# Reading mutations in a minibinder against a DUF2442 protein

The target is a bacterial DUF2442 domain-containing protein, and the binder is a helical minibinder of 94 residues. All structures and binding outcomes here are computer predictions rather than measurements.

Target sequence: MIFHKIKNVKAMDNLILKIIFENEEVRYYDVKNLICEHKDFEILKDINLFTLVKVDTGGYGISWNDELDISCNTLYYSHYSPS

Starting binder: QNLDDFLKELEGKKFENLSVAMILDELFIKFAEQYEEKEEEEFSEEVKKKIFIIGDRLWKTRRKAKKIKKSPKEAKFLAKEFVKNAKIIQKLLQ

A model of the two together, with the target as the first chain:
């Protein structure tokens, strides 16, 4: 796949996301690096917001709101930050 | 599927008073779905890296559109930037 479509996302402890892709691959993504690099993501330290993460319509990203999102390929290649 | 027809549809669409963000979200989904059957192993590491960088630009373009709602001039600019980058990916995947 060129764009790694997401099946499911789950908020875990320690600001970690579990992502299940449509091909059944599982990746874990640590949001802490994103928060350190981008001040807009600091609000995700609030567990009540962090746990509201959803897969975008179509499956090509995840989001918490209209301003905070992460692309499917950023999550798949985990060594890339979305900045 | 015909990528050229998809890109012509993108270029030919009128931008109405509706949110350009909704239009670009839908266009991103339709564009990405055309490549669900392609395997990235068909391409060199250099090409894969370019696809990731340019794909990230497409994603960021739609994010920018969410912040700019009632500006037909900016909407047209963002739509043109989206199509420009989509065409680059199309060329890389040929």
């Amino acid at each position: 796949m060129i764009f790694h479509k997401i099946k499911n996302v789950k908020a875990m402890d320690n600001l970690i996301l579990k992502i299940i892709f449509e091909n059944e691959e599982v990746r874990y993504y640590d949001v802490k690096n994103l928060i350190c690099e981008h001040k807009d993501f600091e609000i995700l330290k609030d567990i009540n917001l962090f746990t509201l993460v959803k897969v975008d319509t179509g499956g090509y990203g995840i989001s918490w709101n209209d301003e905070l999102d992460i692309s499917c390929n950023t999550l798949y290649y985990s060594h890339y930050s979305p900045s | 599927q015909n990528l050229d027809d998809f890109l012509k549809e993108l270029e030919g669409k009128k931008f109405e008073n509706l949110s350009v963000a909704m239009i670009l979200d839908e266009l991103f989904i339709k564009f990405a779905e055309q490549y669900e059957e392609k395997e990235e192993e068909e391409f060199s590491e250099e090409v894969k890296k370019k696809i990731f960088i340019i794909g990230d630009r497409l994603w960021k373009t739609r994010r920018k559109a969410k912040k700019i709602k009632k500006s037909p001039k900016e909407a047209k600019f963002l739509a043109k930037e989206f199509v420009k980058n989509a065409k680059i990916i199309q060329k890389l995947l040929q």

The binder's helix 2 lies against target Phe3 and the loop spanning Thr57 to Tyr60, and the binder's following loop meets the target's N-terminus. On helix 3, binder Phe52 rests on the target helix bearing Asn73 and Tyr77, while binder Trp59 and Arg63 face the strand around Asp69. Each candidate is compared with the incumbent, the best design so far.

## I29R

Problem: What happens to binding in the I29R variant?

Solution: It likely goes down. Ile29, on binder helix 2, packs against target Thr57, Gly58 and Tyr60, whereas arginine finds no lasting partner. A long, charged chain seems ill suited to this loop.

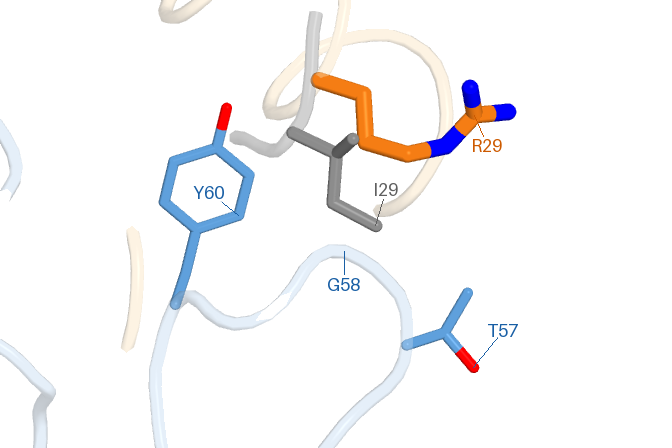
I29R beside target Thr57, Gly58 and Tyr60, with the old side chain gray, the new one orange and target residues blue. Each close-up shows one of several predicted models, with close polar atoms joined by dashes; a bond that most other predictions lack is treated as absent in the text.

## A32S

Problem: Is A32S bad news for binding?

Solution: Yes, predicted binding falls. Serine keeps alanine's contacts from helix 2 to target Phe3 and Tyr60, but binder Ile29 and Glu33 stop packing on Tyr60. A polar hydroxyl may sit poorly against these aromatic rings.

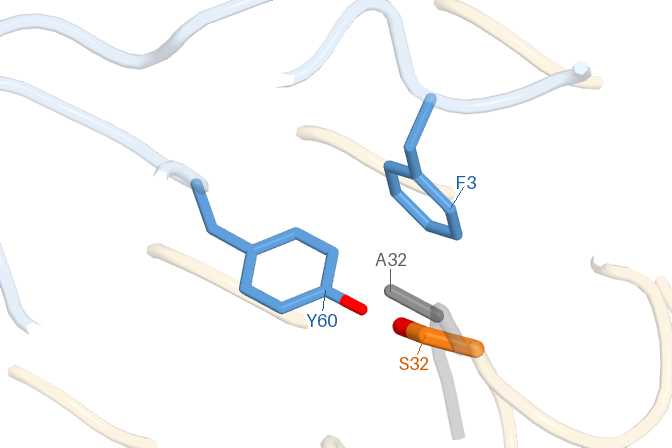
A32S with target Phe3 and Tyr60.

## I29V/R63Y

Problem: How does I29V/R63Y alter recognition of the target?

Solution: Predicted recognition worsens. Binder Val29 reaches only target Tyr60. Binder Tyr63 still packs on target Asp69 but cannot form arginine's salt bridge. Either loss could be responsible.

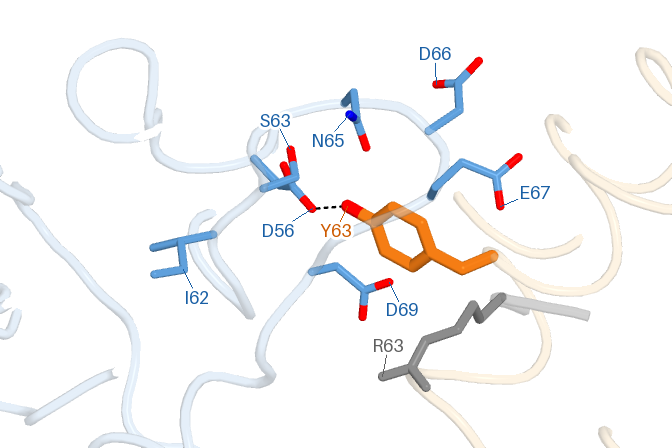
R63Y with target Asp69 and its neighbours.

## I29V

Problem: Does I29V alone enhance binding?

Solution: No, it reduces modelled binding. Valine, one carbon shorter than isoleucine, touches target Tyr60 but gives up Thr57 and Gly58. Being hydrophobic is apparently not enough without the reach.

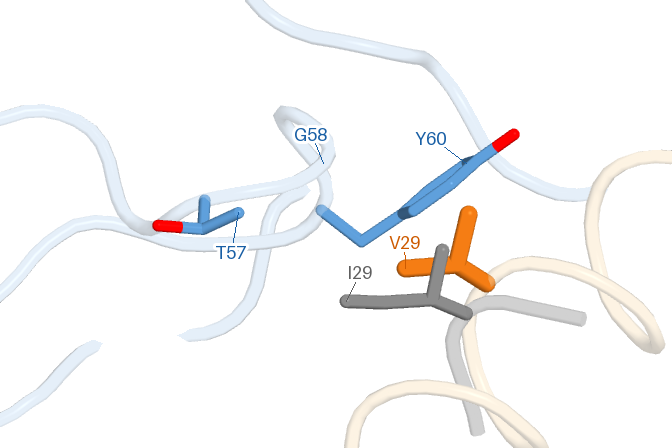
I29V with target Thr57, Gly58 and Tyr60.

## W59T/R63Q

Problem: Characterise the binding outcome of W59T/R63Q.

Solution: Severely impaired predicted binding. Binder Trp59 covers target Tyr60, Gly61 and Asp69 through Ser71, and both it and binder Arg63 make polar bonds to Asp69. Removing ring and charge together plausibly unseats helix 3, but the candidate has no reliable placement to inspect.

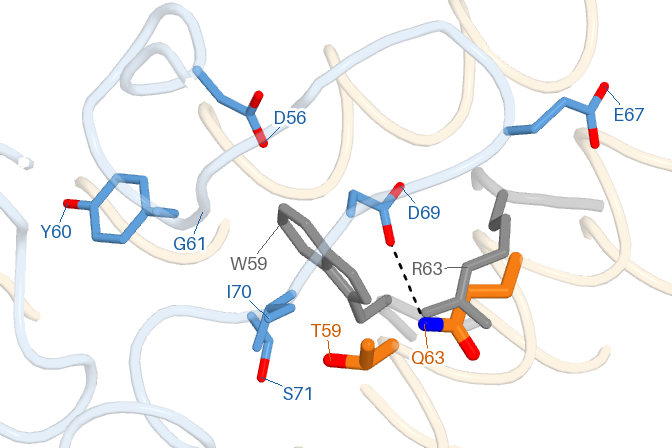
W59T/R63Q with target Tyr60, Gly61, Asp69, Ile70 and Ser71.

## E33D/W59Y

Problem: What happens to binding in the E33D/W59Y variant?

Solution: It likely goes up. On binder helix 2, Asp33 retains glutamate's contacts with target Tyr60, adds a side-chain hydrogen bond to it and forms a salt bridge with target Lys5. Binder Tyr59 keeps most of tryptophan's packing and hydrogen-bonds to target Asp56 instead of Asp69. The credit cannot be divided, and both mutations enter the incumbent.

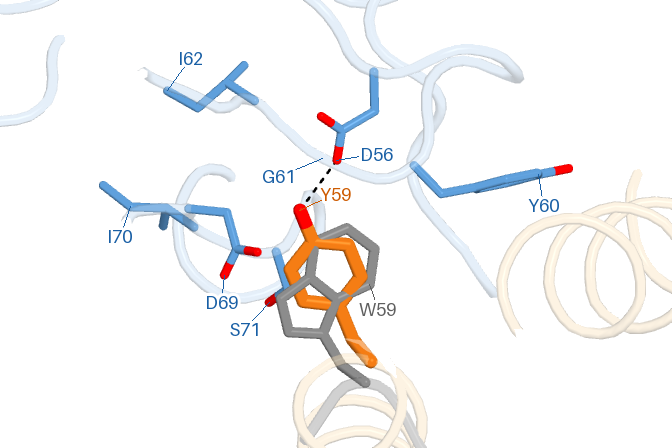
W59Y with target Asp56, Gly61, Asp69, Ile70 and Ser71.

## E36Y/R63P

Problem: Is E36Y/R63P bad news for binding?

Solution: Yes, a large drop is predicted. In the binder loop, Tyr36 trades a salt bridge with target Lys5 for packing on Met1 and Lys5. Binder Pro63 loses the salt bridge to target Asp69 and, lacking a backbone NH, may also distort helix 3.

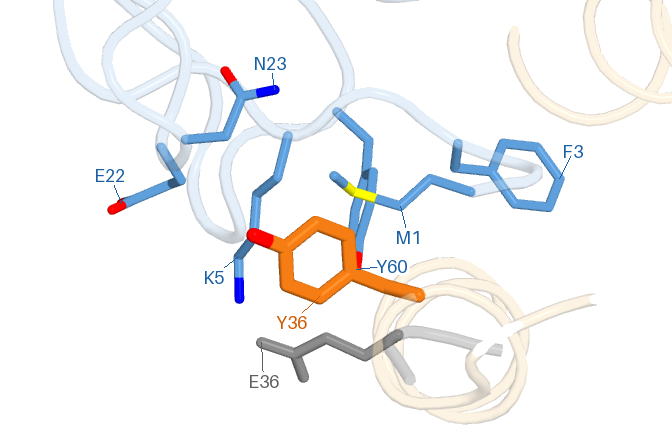
E36Y with target Met1, Lys5 and nearby residues.

## E40A/R62F

Problem: How does E40A/R62F alter recognition?

Solution: Recognition worsens sharply in the prediction. Binder loop residue Glu40 hydrogen-bonds to target His4 and Tyr77, while alanine only grazes Met1. On helix 3, Phe62 loses arginine's salt bridge to target Asp69 and finds no replacement. Both mutations remove polar links, so either may contribute.

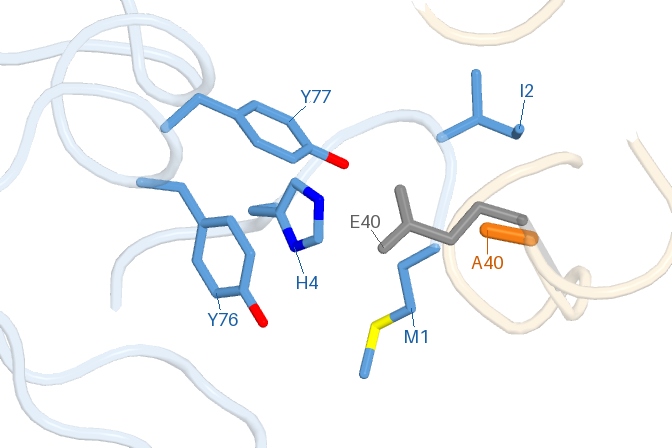
E40A with target Met1, His4 and Tyr77.

## A32M

Problem: Does A32M enhance binding?

Solution: Yes, it enhances predicted binding and joins the incumbent. Methionine keeps the packing on target Phe3 and Tyr60 and adds a hydrogen bond from its backbone to Tyr60. Binder Phe28 and Phe31 leave Phe3, while binder Lys38, Glu40 and Lys48 gain contacts with target Ile2. A long nonpolar chain probably fits against the rings better than alanine or serine.

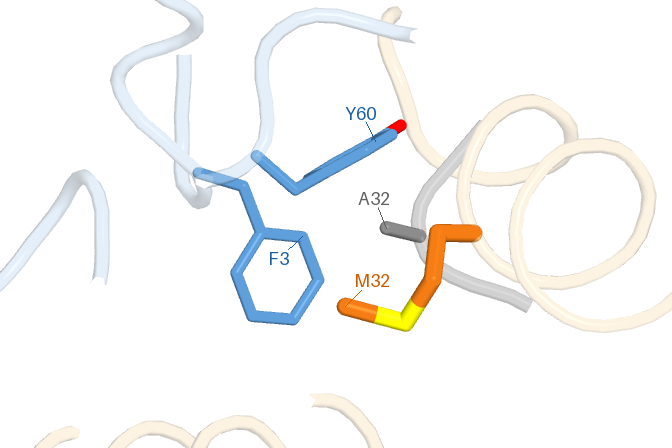
A32M with target Phe3 and Tyr60.

## Y59H/R62S

Problem: Characterise the binding outcome of Y59H/R62S.

Solution: Greatly impaired computed binding. Binder His59 preserves the hydrogen bond to target Asp56 but loses tyrosine's broad packing and its bond to the target Ile62 backbone. Binder Ser62 drops the bond that arginine now makes to the target Thr57 backbone. Keeping the Asp56 link does not rescue this pair.

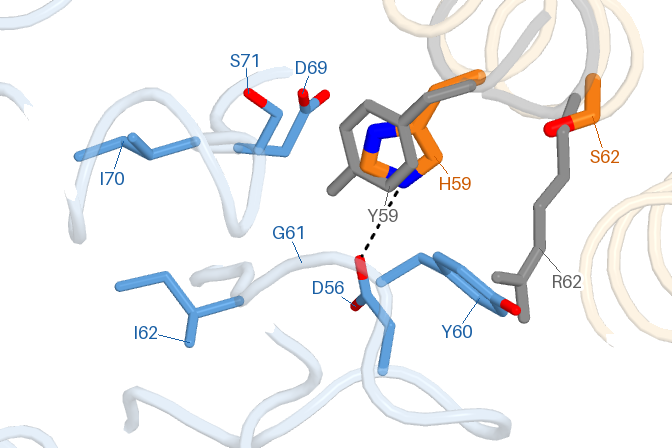
Y59H/R62S with target Asp56, Gly61, Ile62 and Asp69 through Ser71.

## Y59L

Problem: What happens to binding in the Y59L variant?

Solution: It likely goes down a long way. Leucine packs only on target Ser71 and has no side-chain hydrogen bonds, and binder Arg63 loses its links to target Asp56 and Asn65. This single mutation isolates the importance of binder Tyr59, whose broad ring seems to suit the surface around target Gly61.

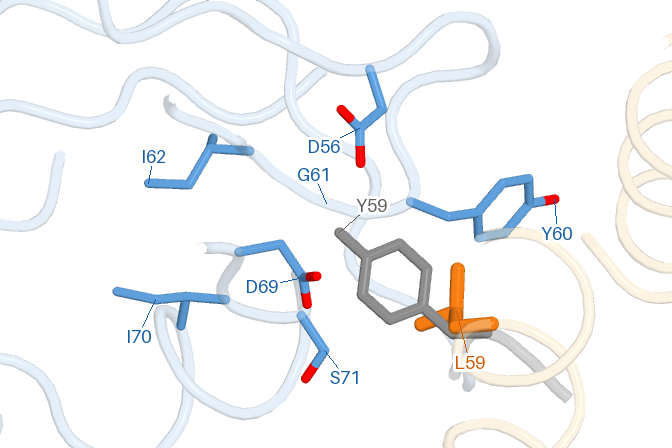
Y59L with target Asp56, Gly61 and Asp69 through Ser71.

## I29H/R63D

Problem: Is I29H/R63D bad news for binding?

Solution: Yes, modelled binding falls steeply. Binder Arg63 now bridges target Asp56 and Asp69 and bonds to the Asn65 backbone. Aspartate forfeits these links and puts a negative charge beside Asp69, probably repelling it. Binder His29 gains a hydrogen bond to the target Thr57 backbone but leaves Gly58.

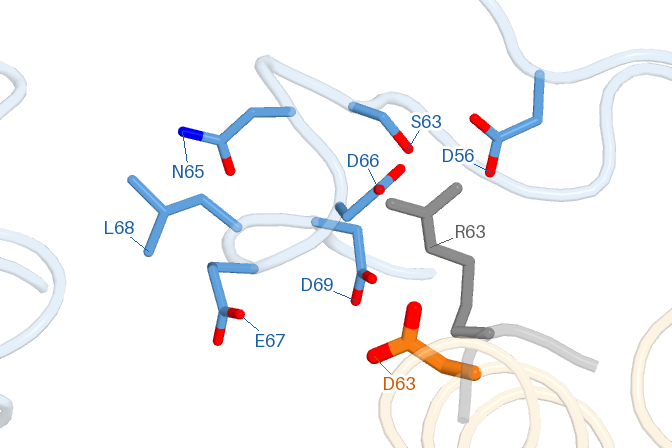
R63D with target Asp56, Asn65 and Asp69.

## F28M

Problem: How does F28M alter recognition?

Solution: Predicted recognition is essentially unchanged, so the incumbent stays. Phe28 on binder helix 2 packs against target Tyr60, which methionine only brushes. With binder Met32 also covering Tyr60, this ring may be dispensable.

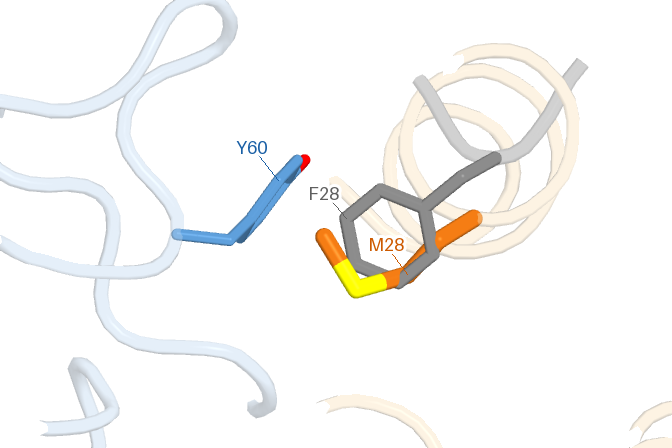
F28M with target Tyr60.

## F43M

Problem: Does F43M enhance binding?

Solution: No, expected binding is about the same, and the incumbent stays. Both side chains pack from the binder loop onto target Ile2. Binder Tyr35 gains contact there as Lys48 and Ile51 lose it. Nonpolar bulk seems sufficient at this position.

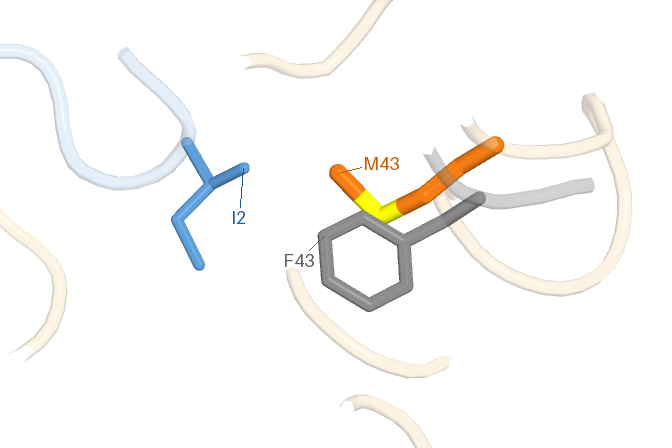
F43M with target Ile2.

## Y35H/K67N

Problem: Characterise the binding outcome of Y35H/K67N.

Solution: Impaired predicted binding. Binder position 35, on helix 2, only skims the target's N-terminus with either residue. Lys67 on binder helix 3 packs against target Asp66 and Glu67 and forms a salt bridge with the latter, while asparagine hardly reaches them. That loss is the likelier cause, though it is not isolated.

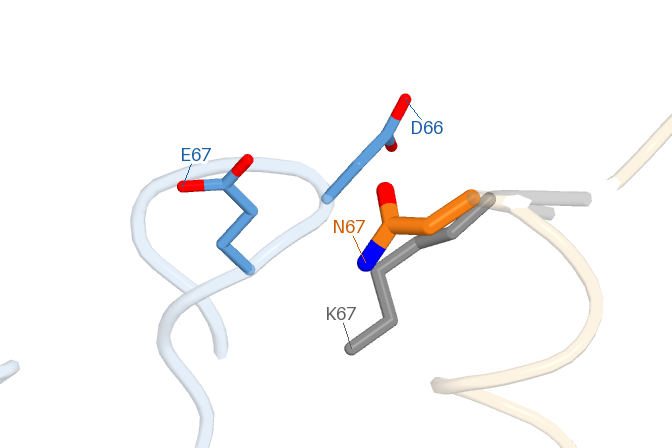
K67N with target Asp66 and Glu67.

## F28Y/M32D

Problem: What happens to binding in the F28Y/M32D variant?

Solution: It likely drops sharply. No trustworthy complex emerges, so the new contacts are unknown. Binder Tyr28 merely adds a hydroxyl near target Tyr60, whereas Asp32 puts a charge where methionine packs on target Phe3 and Tyr60. The cost of burying that charge is the more plausible explanation.

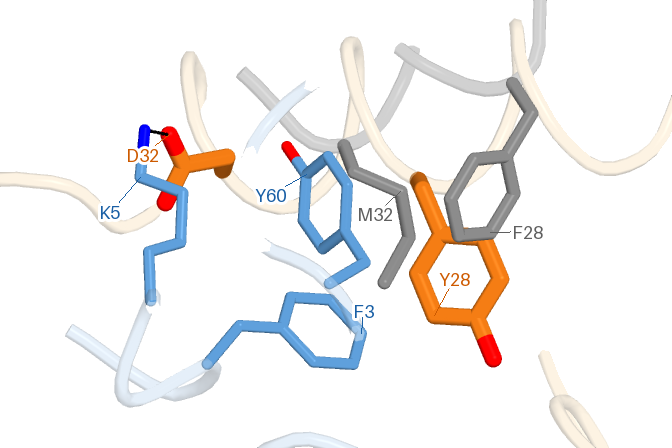
F28Y/M32D with target Phe3, Lys5 and Tyr60.

## I29H

Problem: Is I29H alone bad news for binding?

Solution: Yes, predicted binding declines. Histidine bonds to the target Thr57 backbone and packs on Tyr60, but isoleucine's packing on Thr57 and Gly58 disappears, as does binder Arg62's bond to Thr57. The milder decline than with I29H/R63D suggests that R63D does harm of its own.

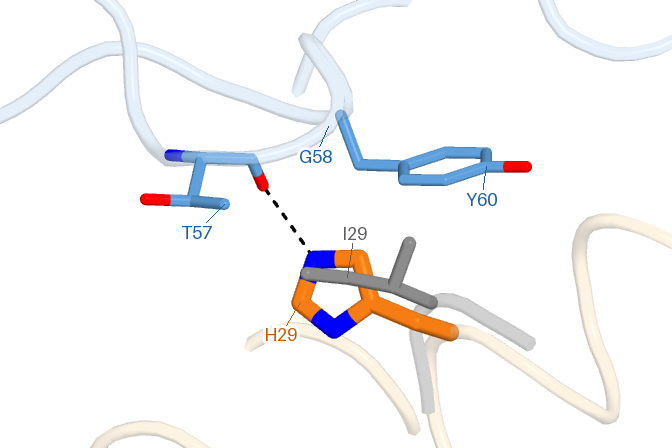
I29H with target Thr57, Gly58 and Tyr60.

## Y59F/L93F

Problem: How does Y59F/L93F alter recognition?

Solution: Computed recognition worsens. Binder Phe59 keeps tyrosine's packing but loses its hydrogen bonds to target Asp56 and the Ile62 backbone. On binder helix 4, Phe93 touches target Ile2 and Phe3 just as leucine does. The missing hydroxyl is therefore the main suspect, although L93F may contribute.

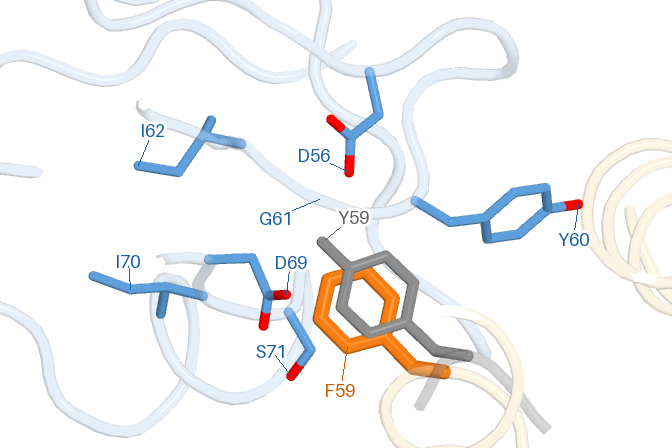
Y59F with target Asp56, Ile62 and neighbouring residues.

## F52L/Q94N

Problem: Does F52L/Q94N enhance binding?

Solution: Yes, it enhances predicted binding, and both mutations are kept. Binder Leu52 retains packing on target Asn73 and Tyr77 and shifts from Ile2 to Phe3, while binder Asp56 gains a hydrogen bond to Asn73. The smaller side chain may let helix 3 settle better. The binder's terminal residue 94 has no stable contact in either form, so contacts reveal no role for Q94N, though it is not tested separately.

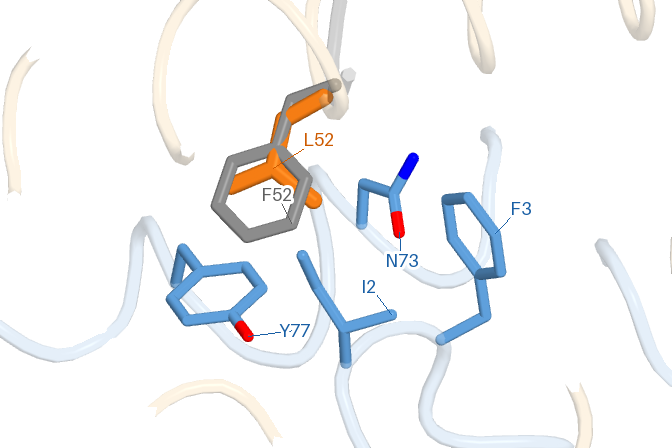
F52L with target Ile2, Phe3, Asn73 and Tyr77.

## The final design

The best design carries A32M/E33D/F52L/W59Y/Q94N. It is predicted to bind far better than the starting design, with a confidently modelled interface.

Final binder: QNLDDFLKELEGKKFENLSVAMILDELFIKFMDQYEEKEEEEFSEEVKKKILIIGDRLYKTRRKAKKIKKSPKEAKFLAKEFVKNAKIIQKLLN

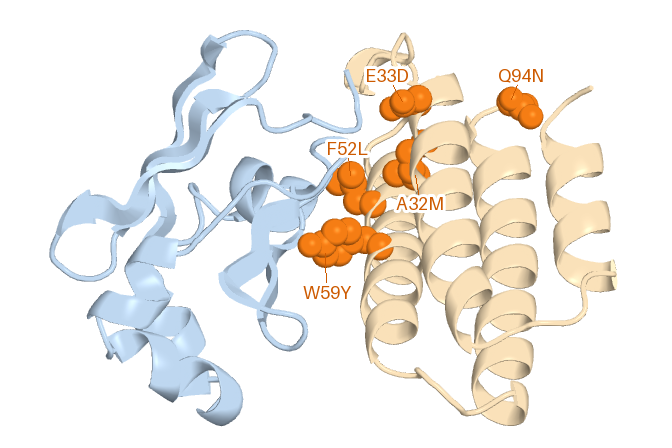
The final complex, with the target pale blue, the binder pale orange and side chains that differ from the start as orange spheres.

## What this target wants

The predictions favor tyrosine at binder position 59, where a ring covers target Gly61 and Asp69 through Ser71 and a hydroxyl reaches Asp56 and Ile62. Around it they favor positive side chains: binder Arg63 against target Asp56 and Asp69, Lys67 against Glu67, and Arg62 by the Thr57 backbone. The evidence for these basic residues comes from paired mutations.

On helix 2, they favor isoleucine at 29, the only residue tried there that packs on target Gly58, and methionine at 32 against target Phe3 and Tyr60. Paired mutations also support binder Asp33 by target Lys5, Glu40 by His4 and Tyr77, and Leu52 by Phe3, Asn73 and Tyr77. Binder positions 28 and 43 tolerate methionine.

The predictions argue against shortening Ile29 or making it polar, putting polar or charged groups at 32, losing the ring or hydroxyl at 59, and placing proline or a negative charge at 63.